Researcher: The target is a GyrI-like domain-containing protein from a Hyphomicrobiaceae bacterium, and the binder is a 65-residue minibinder.

Target sequence: MNMAVRETVCMAGRERNLQSSFVYLRPTQLVSYRIVGPYEQSASSAWQLMFDWLDANGLRGIVDRGYGLAHDDPRVTPAEHCRYDACIEIPNAPQEKWQHMMPQRLPGGAYHRHRHVGPHSTIGSEIRRIRESWNAPNGLVVAVGRPLVEIYMDDPKFCEPENLRTDLCLPVAFARESV

Starting binder: RRLDVSMSYDKDEDGDNELIVDIYYEDDDDNEDYIHIEYRYPEDDIEELRKFLIFLLRLILNLIR

Folding the sequences together gives this model.
């Protein structure tokens, strides 16, 4: 068991409430590969398609951020129907090189942000923990209709698994406007 | 209620320029608590900044109720 993920020295000199860190994201146009199915398999498959494309077009290591969009909550959506998009921002390349990818939009707004450091294989259990522990702090409930967003800071081709940084972003909105 | 809001435009822990908001407040039990918000600075999109500021104001108003 790698215990590095319980590091607490990243706090700003005070014990932080784990549910008190947020990021406000801008709407961003993306291109994507979608795989439907259990996220543990669909996410790795979708990213393999994207990595193959990036390698084939000489863009691996140039694209700054990867975005994973998990549109469905497996607690209420059967695993075979869960939709996962492996996304990048529209690349700096001629449109004919990427026009085969599905267009996607990163929805703007407030997200609870949890920095995960460690192998991508551990992301699924961490997402489950985040969803199960969310208790609507400050009147902020999960925003129905926006995906959970995984922001990949590091490419596993260039970074050791124990150092991979992934922001797990739970979409939130004020309870009176969560409709 | 005692509430301190700190806003800065700086690089976040990943080196990206962002508007960083830290809110320090005392809850109903006089315990200190803390909210950290990062907003990527959209120099060219005033409507997104407006939406962020409205979210921030609503959050603050909920804290002082």
């Amino acid at each position: 068991m790698n215990m590095a993920v319980r590091e607490t020295v990243c706090m700003a000199g005070r014990e932080r409430n784990l549910q008190s860190s947020f990021v406000y994201l801008r709407p961003t146009q993306l291109v994507s590969y979608r795989i439907v199915g259990p996220y543990e398999q669909s996410a790795s498959s979708a990213w393999q398609l994207m990595f193959d494309w990036l390698d084939a077009n000489g863009l691996r290591g140039i694209v700054d951020r990867g975005y994973g969009l998990a549109h469905d909550d497996p607690r209420v959506t059967p695993a075979e129907h869960c939709r996962y998009d492996a996304c990048i921002e529209i690349p700096n390349a001629p449109q004919e090189k990427w026009q085969h990818m599905m267009p996607q939009r990163l929805p703007g707004g407030a997200y609870h942000r949890h920095r995960h450091v460690g192998p991508h294989s551990t992301i699924g259990s961490e997402i489950r923990r985040i969803r199960e522990s969310w208790n609507a702090p400050n009147g902020l409930v999960v925003a129905v209709g926006r995906p959970l967003v995984e922001i990949y800071m590091d490419d596993p081709k260039f970074c050791e698994p124990e150092n991979l940084r992934t922001d797990l972003c739970l979409p939130v909105a004020f309870a009176r406007e969560s409709v | 209620r005692r509430l301190d809001v700190s806003m800065s435009y700086d690089k976040d822990e990943d080196g990206d320029n962002e508007l960083i908001v830290d809110i320090y407040y005392e809850d109903d039990d006089d315990n200190e608590d803390y909210i950290h918000i990062e907003y990527r600075y959209p120099e060219d999109d005033i409507e997104e900044l407006r939406k962020f500021l409205i979210f921030l104001l609503r959050l603050i108003l909920n804290l002082i109720r």

Where do they meet?

Modeller: Along the target strand from Ser20 to Tyr24, which pairs with the binder's third strand. The binder's helix covers target Tyr24, Ala110, Leu140 and Phe174. Structures and outcomes here are all computed, with each effect coming from a comparison of predicted interfaces rather than a measurement.

Researcher: Binder Glu13, in a loop, forms a salt bridge with target Arg115. What does Glu13Trp do?

Modeller: Predicted affinity is about the same, so the starting binder remains the working design. Tryptophan finds no stable partner, suggesting the bridge is dispensable here.

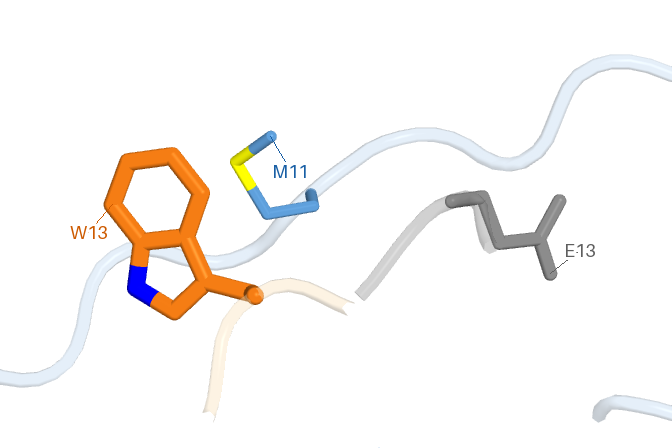
Glu13Trp near target Met11, with the old binder overlaid on the new pose; close-ups show old side chains gray, new ones orange and target residues blue. Only one of the repeated predictions is pictured each time, with dashes for its possible hydrogen bonds; some don't hold up in repeat predictions, and the text doesn't count them.

Researcher: Phe52, on the binder's helix, rests against target Tyr24. What about Phe52Met?

Modeller: Predicted affinity decreases sharply. Methionine still reaches Tyr24, but binder Ile37 loses target Phe22. A flexible chain probably supports this patch less well than a flat ring.

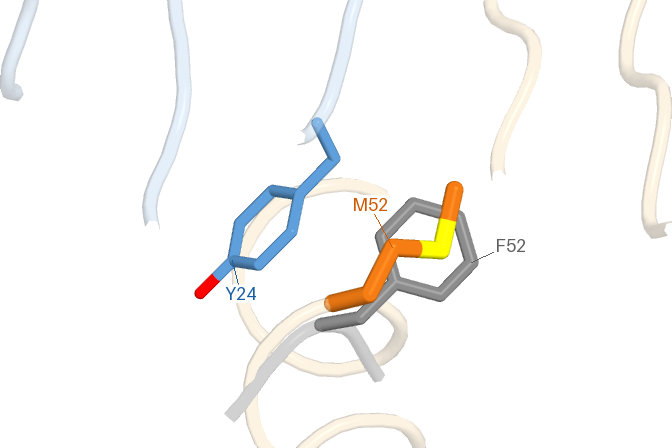
Phe52Met beside target Tyr24.

Researcher: Binder loop residue Asp14 grazes target Arg65. And Asp14Phe?

Modeller: Predicted affinity hardly changes. The pose shifts and the ring lies against target Asp64, Arg65 and Met153, yet that packing brings no net gain.

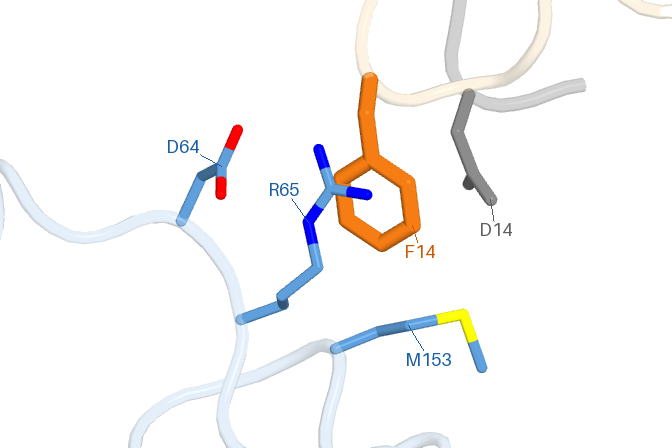
Asp14Phe with target Asp64, Arg65 and Met153, the old binder overlaid on the new pose.

Researcher: Phe55, on the binder's helix, contacts target Tyr24, Ala110, Leu140 and Phe174. How does Phe55Asn fare?

Modeller: It is predicted to bind far worse, and the binder cannot be placed reliably. A small polar amide presumably leaves that hydrophobic patch poorly covered.

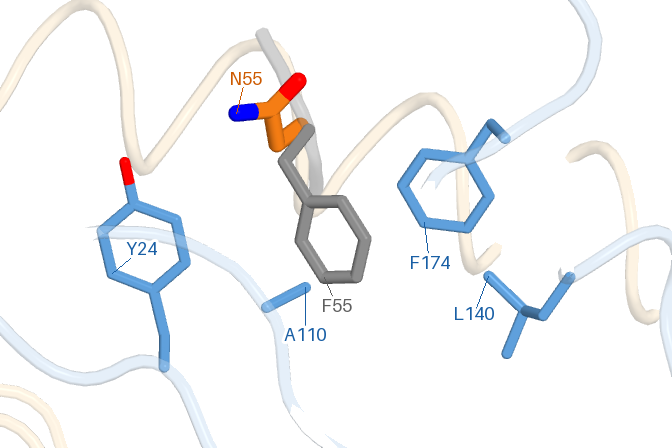
Phe55Asn with target Tyr24, Ala110, Leu140 and Phe174.

Researcher: In the binder's third strand, His36 makes backbone hydrogen bonds to target Ser20 and Phe22. What follows from His36Phe?

Modeller: Predicted affinity is lower. Phenylalanine touches target Ser21 and keeps the Phe22 bond but loses the Ser20 one. The pose moves, and binder Ile37 and Glu38 lose their hold on Phe22, so the ring may disturb the strand pairing.

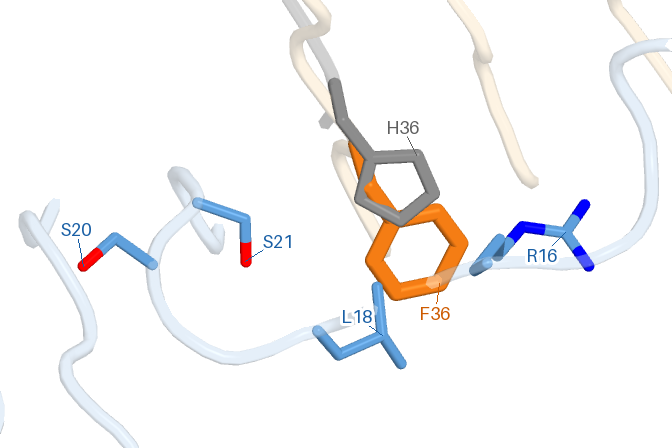
His36Phe with target Arg16, Leu18, Ser20 and Ser21.

Researcher: On that strand, Glu32 has no consistent partner and Tyr39 leans on target Tyr24. What if Glu32Leu and Tyr39Phe come together?

Modeller: Predicted affinity stays roughly level. In a shifted pose, leucine just brushes target Ala12, while phenylalanine keeps the Tyr24 contact. The hydroxyl at binder position 39 seems unnecessary, though the pair could hide offsetting effects.

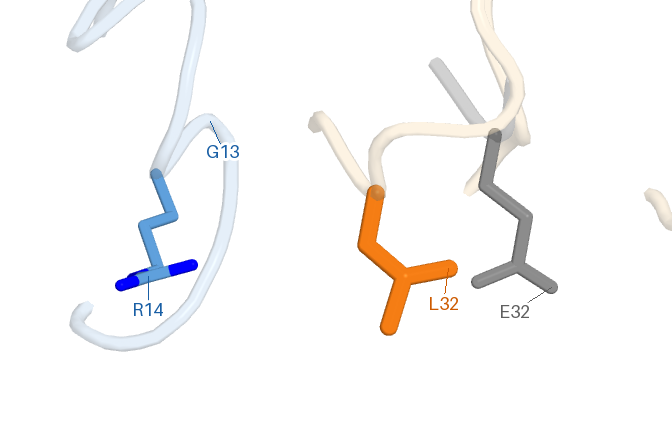
Glu32Leu near target Gly13 and Arg14.

Researcher: Binder Asp14 lies at the edge of target Arg65, and helix residue Arg58 meets target Phe174. What about Asp14Tyr with Arg58Trp?

Modeller: This variant is predicted to bind worse. The pose shifts, with tyrosine against Arg65 and tryptophan against Phe174. Those contacts don't explain the decline, and neither replacement can be singled out.

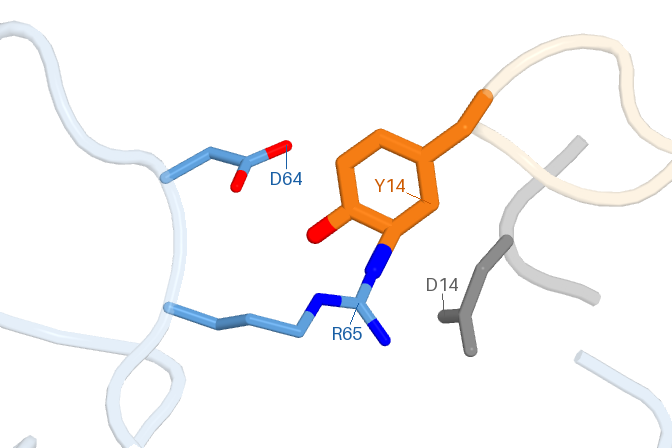
Asp14Tyr with target Asp64 and Arg65, the old binder overlaid on the new pose.

Researcher: Glu48, on the binder's helix, touches target Pro27. What does Glu48Leu do?

Modeller: Predicted affinity increases, and this becomes the working design. Leucine contacts target Tyr24, Arg26 and Pro27, and binder Tyr34 gains a backbone-to-backbone hydrogen bond with target Ser20. A nonpolar side chain likely suits the tyrosine and proline rings better than a carboxylate.

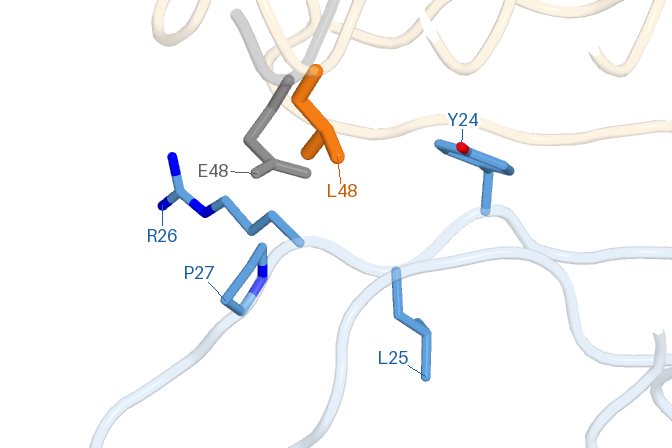
Glu48Leu with target Tyr24, Leu25, Arg26 and Pro27.

Researcher: Binder Phe55 sits among target Tyr24, Ala110, Leu140 and Phe174. What happens with Phe55Trp?

Modeller: Predicted affinity is higher, so the working design now carries Leu48 and Trp55. Tryptophan trades Leu140 for target Phe22 and keeps the other partners, its larger ring probably spanning the aromatic patch better. The pose also shifts: the binder gains contacts with target Arg16 and Asn17, but loses Tyr34's bond to Ser20 and a salt bridge from Glu13 to target Arg165.

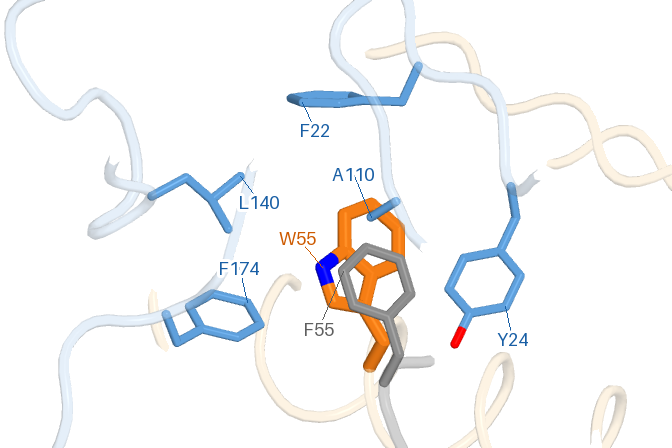
Phe55Trp with target Phe22, Tyr24, Ala110, Leu140 and Phe174.

Researcher: Asp4, in the binder's first strand, forms a salt bridge with target Arg14. And Asp4Asn?

Modeller: There is little change in predicted affinity, so Asp4 stays. Asparagine has no lasting contact, and the shifted binder loses interactions with target Arg16 and Asn17. A new salt bridge from binder Asp44 to target Arg26 may compensate.

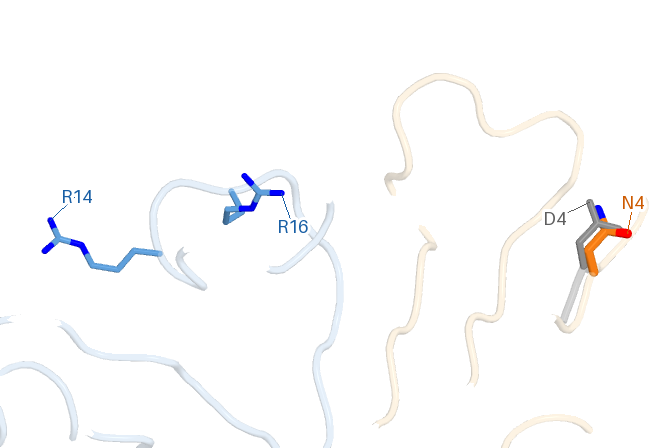
Asp4Asn near target Arg14 and Arg16.

Researcher: Binder Leu48 contacts target Tyr24, Arg26 and Pro27. How does Leu48Ile compare?

Modeller: Predicted affinity is similar, and leucine is retained. Isoleucine keeps only Pro27, while binder Tyr41 picks up Arg26. Nonpolar character may matter more here than exact shape.

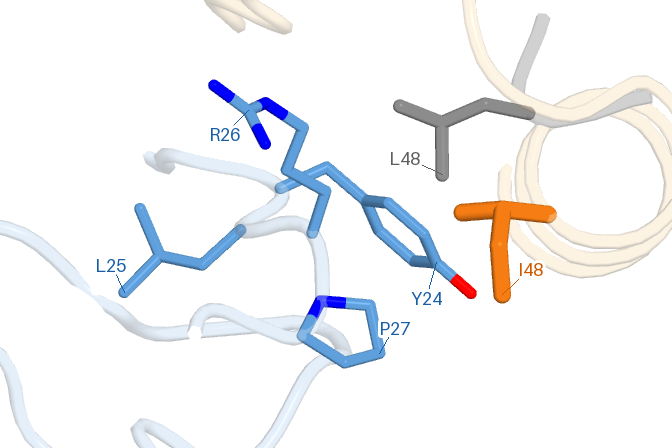
Leu48Ile with target Tyr24, Leu25, Arg26 and Pro27.

Researcher: Binder Asp14 is now near target Asp64, and third-strand Arg40 is near target Arg65, both like-charge pairings. What about Asp14Ser with Arg40Lys?

Modeller: Predicted affinity decreases. Serine hydrogen-bonds to Asp64 and Arg65. Lysine touches target Val23 and makes a backbone bond with target Tyr24, but still puts a positive charge beside Arg65. The pose shifts and contacts with target Arg16 and Asn17 disappear, which may contribute; the replacements' separate effects are unknown.

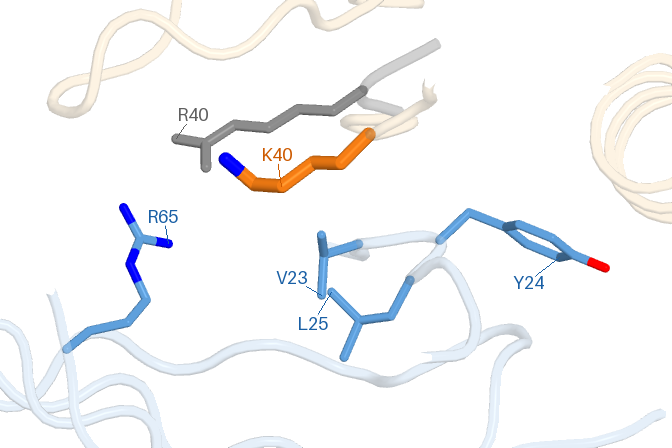
Arg40Lys with target Val23, Tyr24, Leu25 and Arg65.

Researcher: Lys51, on the binder's helix, only skims target Tyr24. What does Lys51Glu do?

Modeller: It is predicted to bind worse. Glutamate's contact is just as faint, so local packing offers no explanation. The charge reversal may act through the changed pose, which sheds contacts with target Arg16 and Asn17, although binder Tyr41 gains target Arg26.

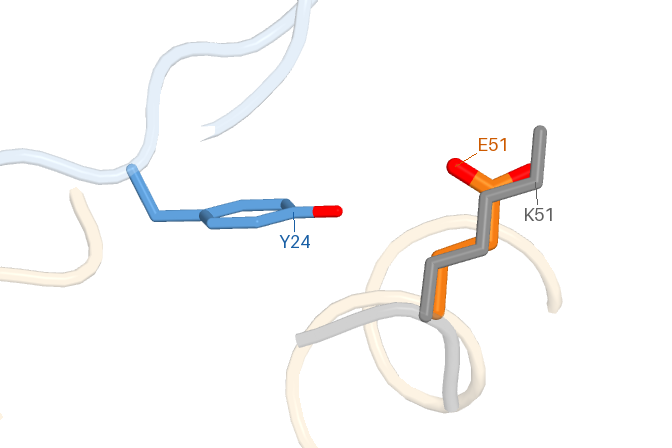
Lys51Glu beside target Tyr24.

Researcher: Tyr34, in the binder's third strand, lies against target Val9, Arg16, Asn17 and Leu18, with backbone bonds to Asn17 and Gln19. And Tyr34Asp?

Modeller: Predicted affinity is much lower. Aspartate holds no stable contact, and the binder moves: His36 loses its bond to target Ser20 and Tyr39 leaves target Tyr24, despite new contacts nearby. The ring probably steadies this end of the pairing, whereas aspartate is short and generally ill suited to strands.

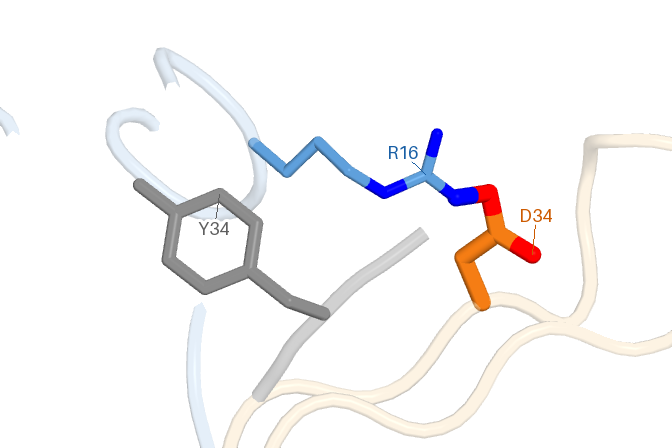
Tyr34Asp near target Arg16.

Researcher: Binder Phe52 still rests on target Tyr24. What about Phe52Leu?

Modeller: Predicted affinity decreases steeply, and no dependable pose emerges. Taken with the methionine variant, this suggests that hydrophobicity alone is insufficient and the ring's size or shape matters.

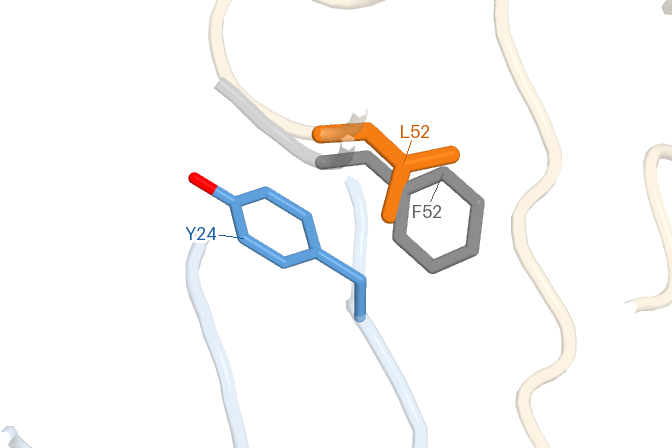
Phe52Leu beside target Tyr24.

Researcher: Binder Asp14 sits near the like-charged target Asp64, while Glu32 touches target Arg16 and makes a backbone bond with Asn17. What of Asp14Phe with Glu32Lys?

Modeller: The pair is predicted to bind better and joins the working design. Phenylalanine settles against target Asp64, Arg65, Ile151 and Met153, while lysine only brushes Arg16, Asn17 and Leu18. The pose shifts, restoring binder Glu13's bridge to target Arg115 but costing Tyr34 its bonds to Asn17 and Gln19. Exchanging repulsion for packing could help, but Asp14Phe alone was neutral in the starting binder, so neither replacement can take the credit.

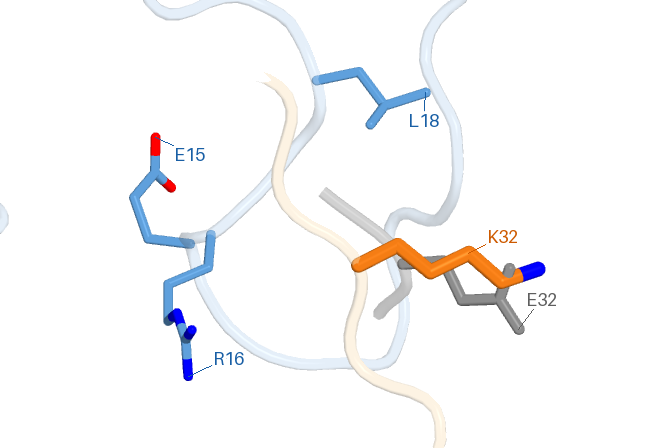
Glu32Lys with target Glu15, Arg16 and Leu18.

Researcher: Which design is best overall?

Modeller: That one, carrying Asp14Phe, Glu32Lys, Glu48Leu and Phe55Trp. Its predicted affinity is far higher than the starting binder's, and its interface is modelled with confidence.

Final binder: RRLDVSMSYDKDEFGDNELIVDIYYEDDDDNKDYIHIEYRYPEDDIELLRKFLIWLLRLILNLIR

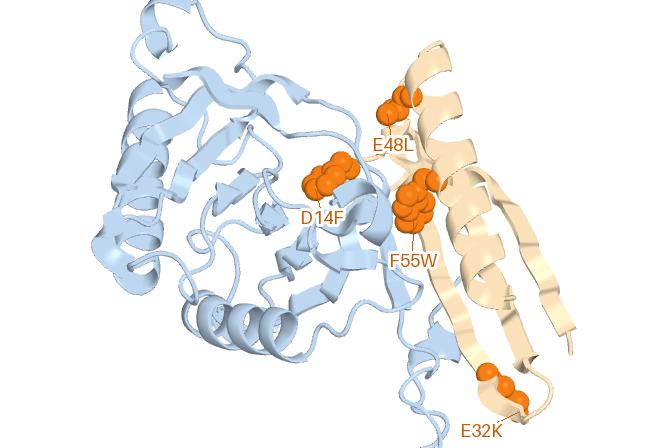
The whole final complex, with the target pale blue, the binder pale orange and side chains that differ from the start as orange spheres.

Researcher: So what does this target want from a binder?

Modeller: The predictions favor a strand that pairs with target Ser20, Phe22 and Tyr24 through binder His36, Glu38 and Arg40, flanked by hydrophobic packing. On the binder, they favor phenylalanine at 52 against target Tyr24, a large aromatic at 55, preferably tryptophan, leucine or isoleucine at 48, and tyrosine kept at 34. Position 39 appears to accept tyrosine or phenylalanine, while Phe14 and Lys32 are supported only as a pair.

They disfavor methionine or leucine at binder position 52, asparagine at 55, aspartate at 34, phenylalanine at 36 and glutamate at 51. Individual peripheral salt bridges seem to matter less than the paired strand and the aromatic cluster around target Phe22 and Tyr24.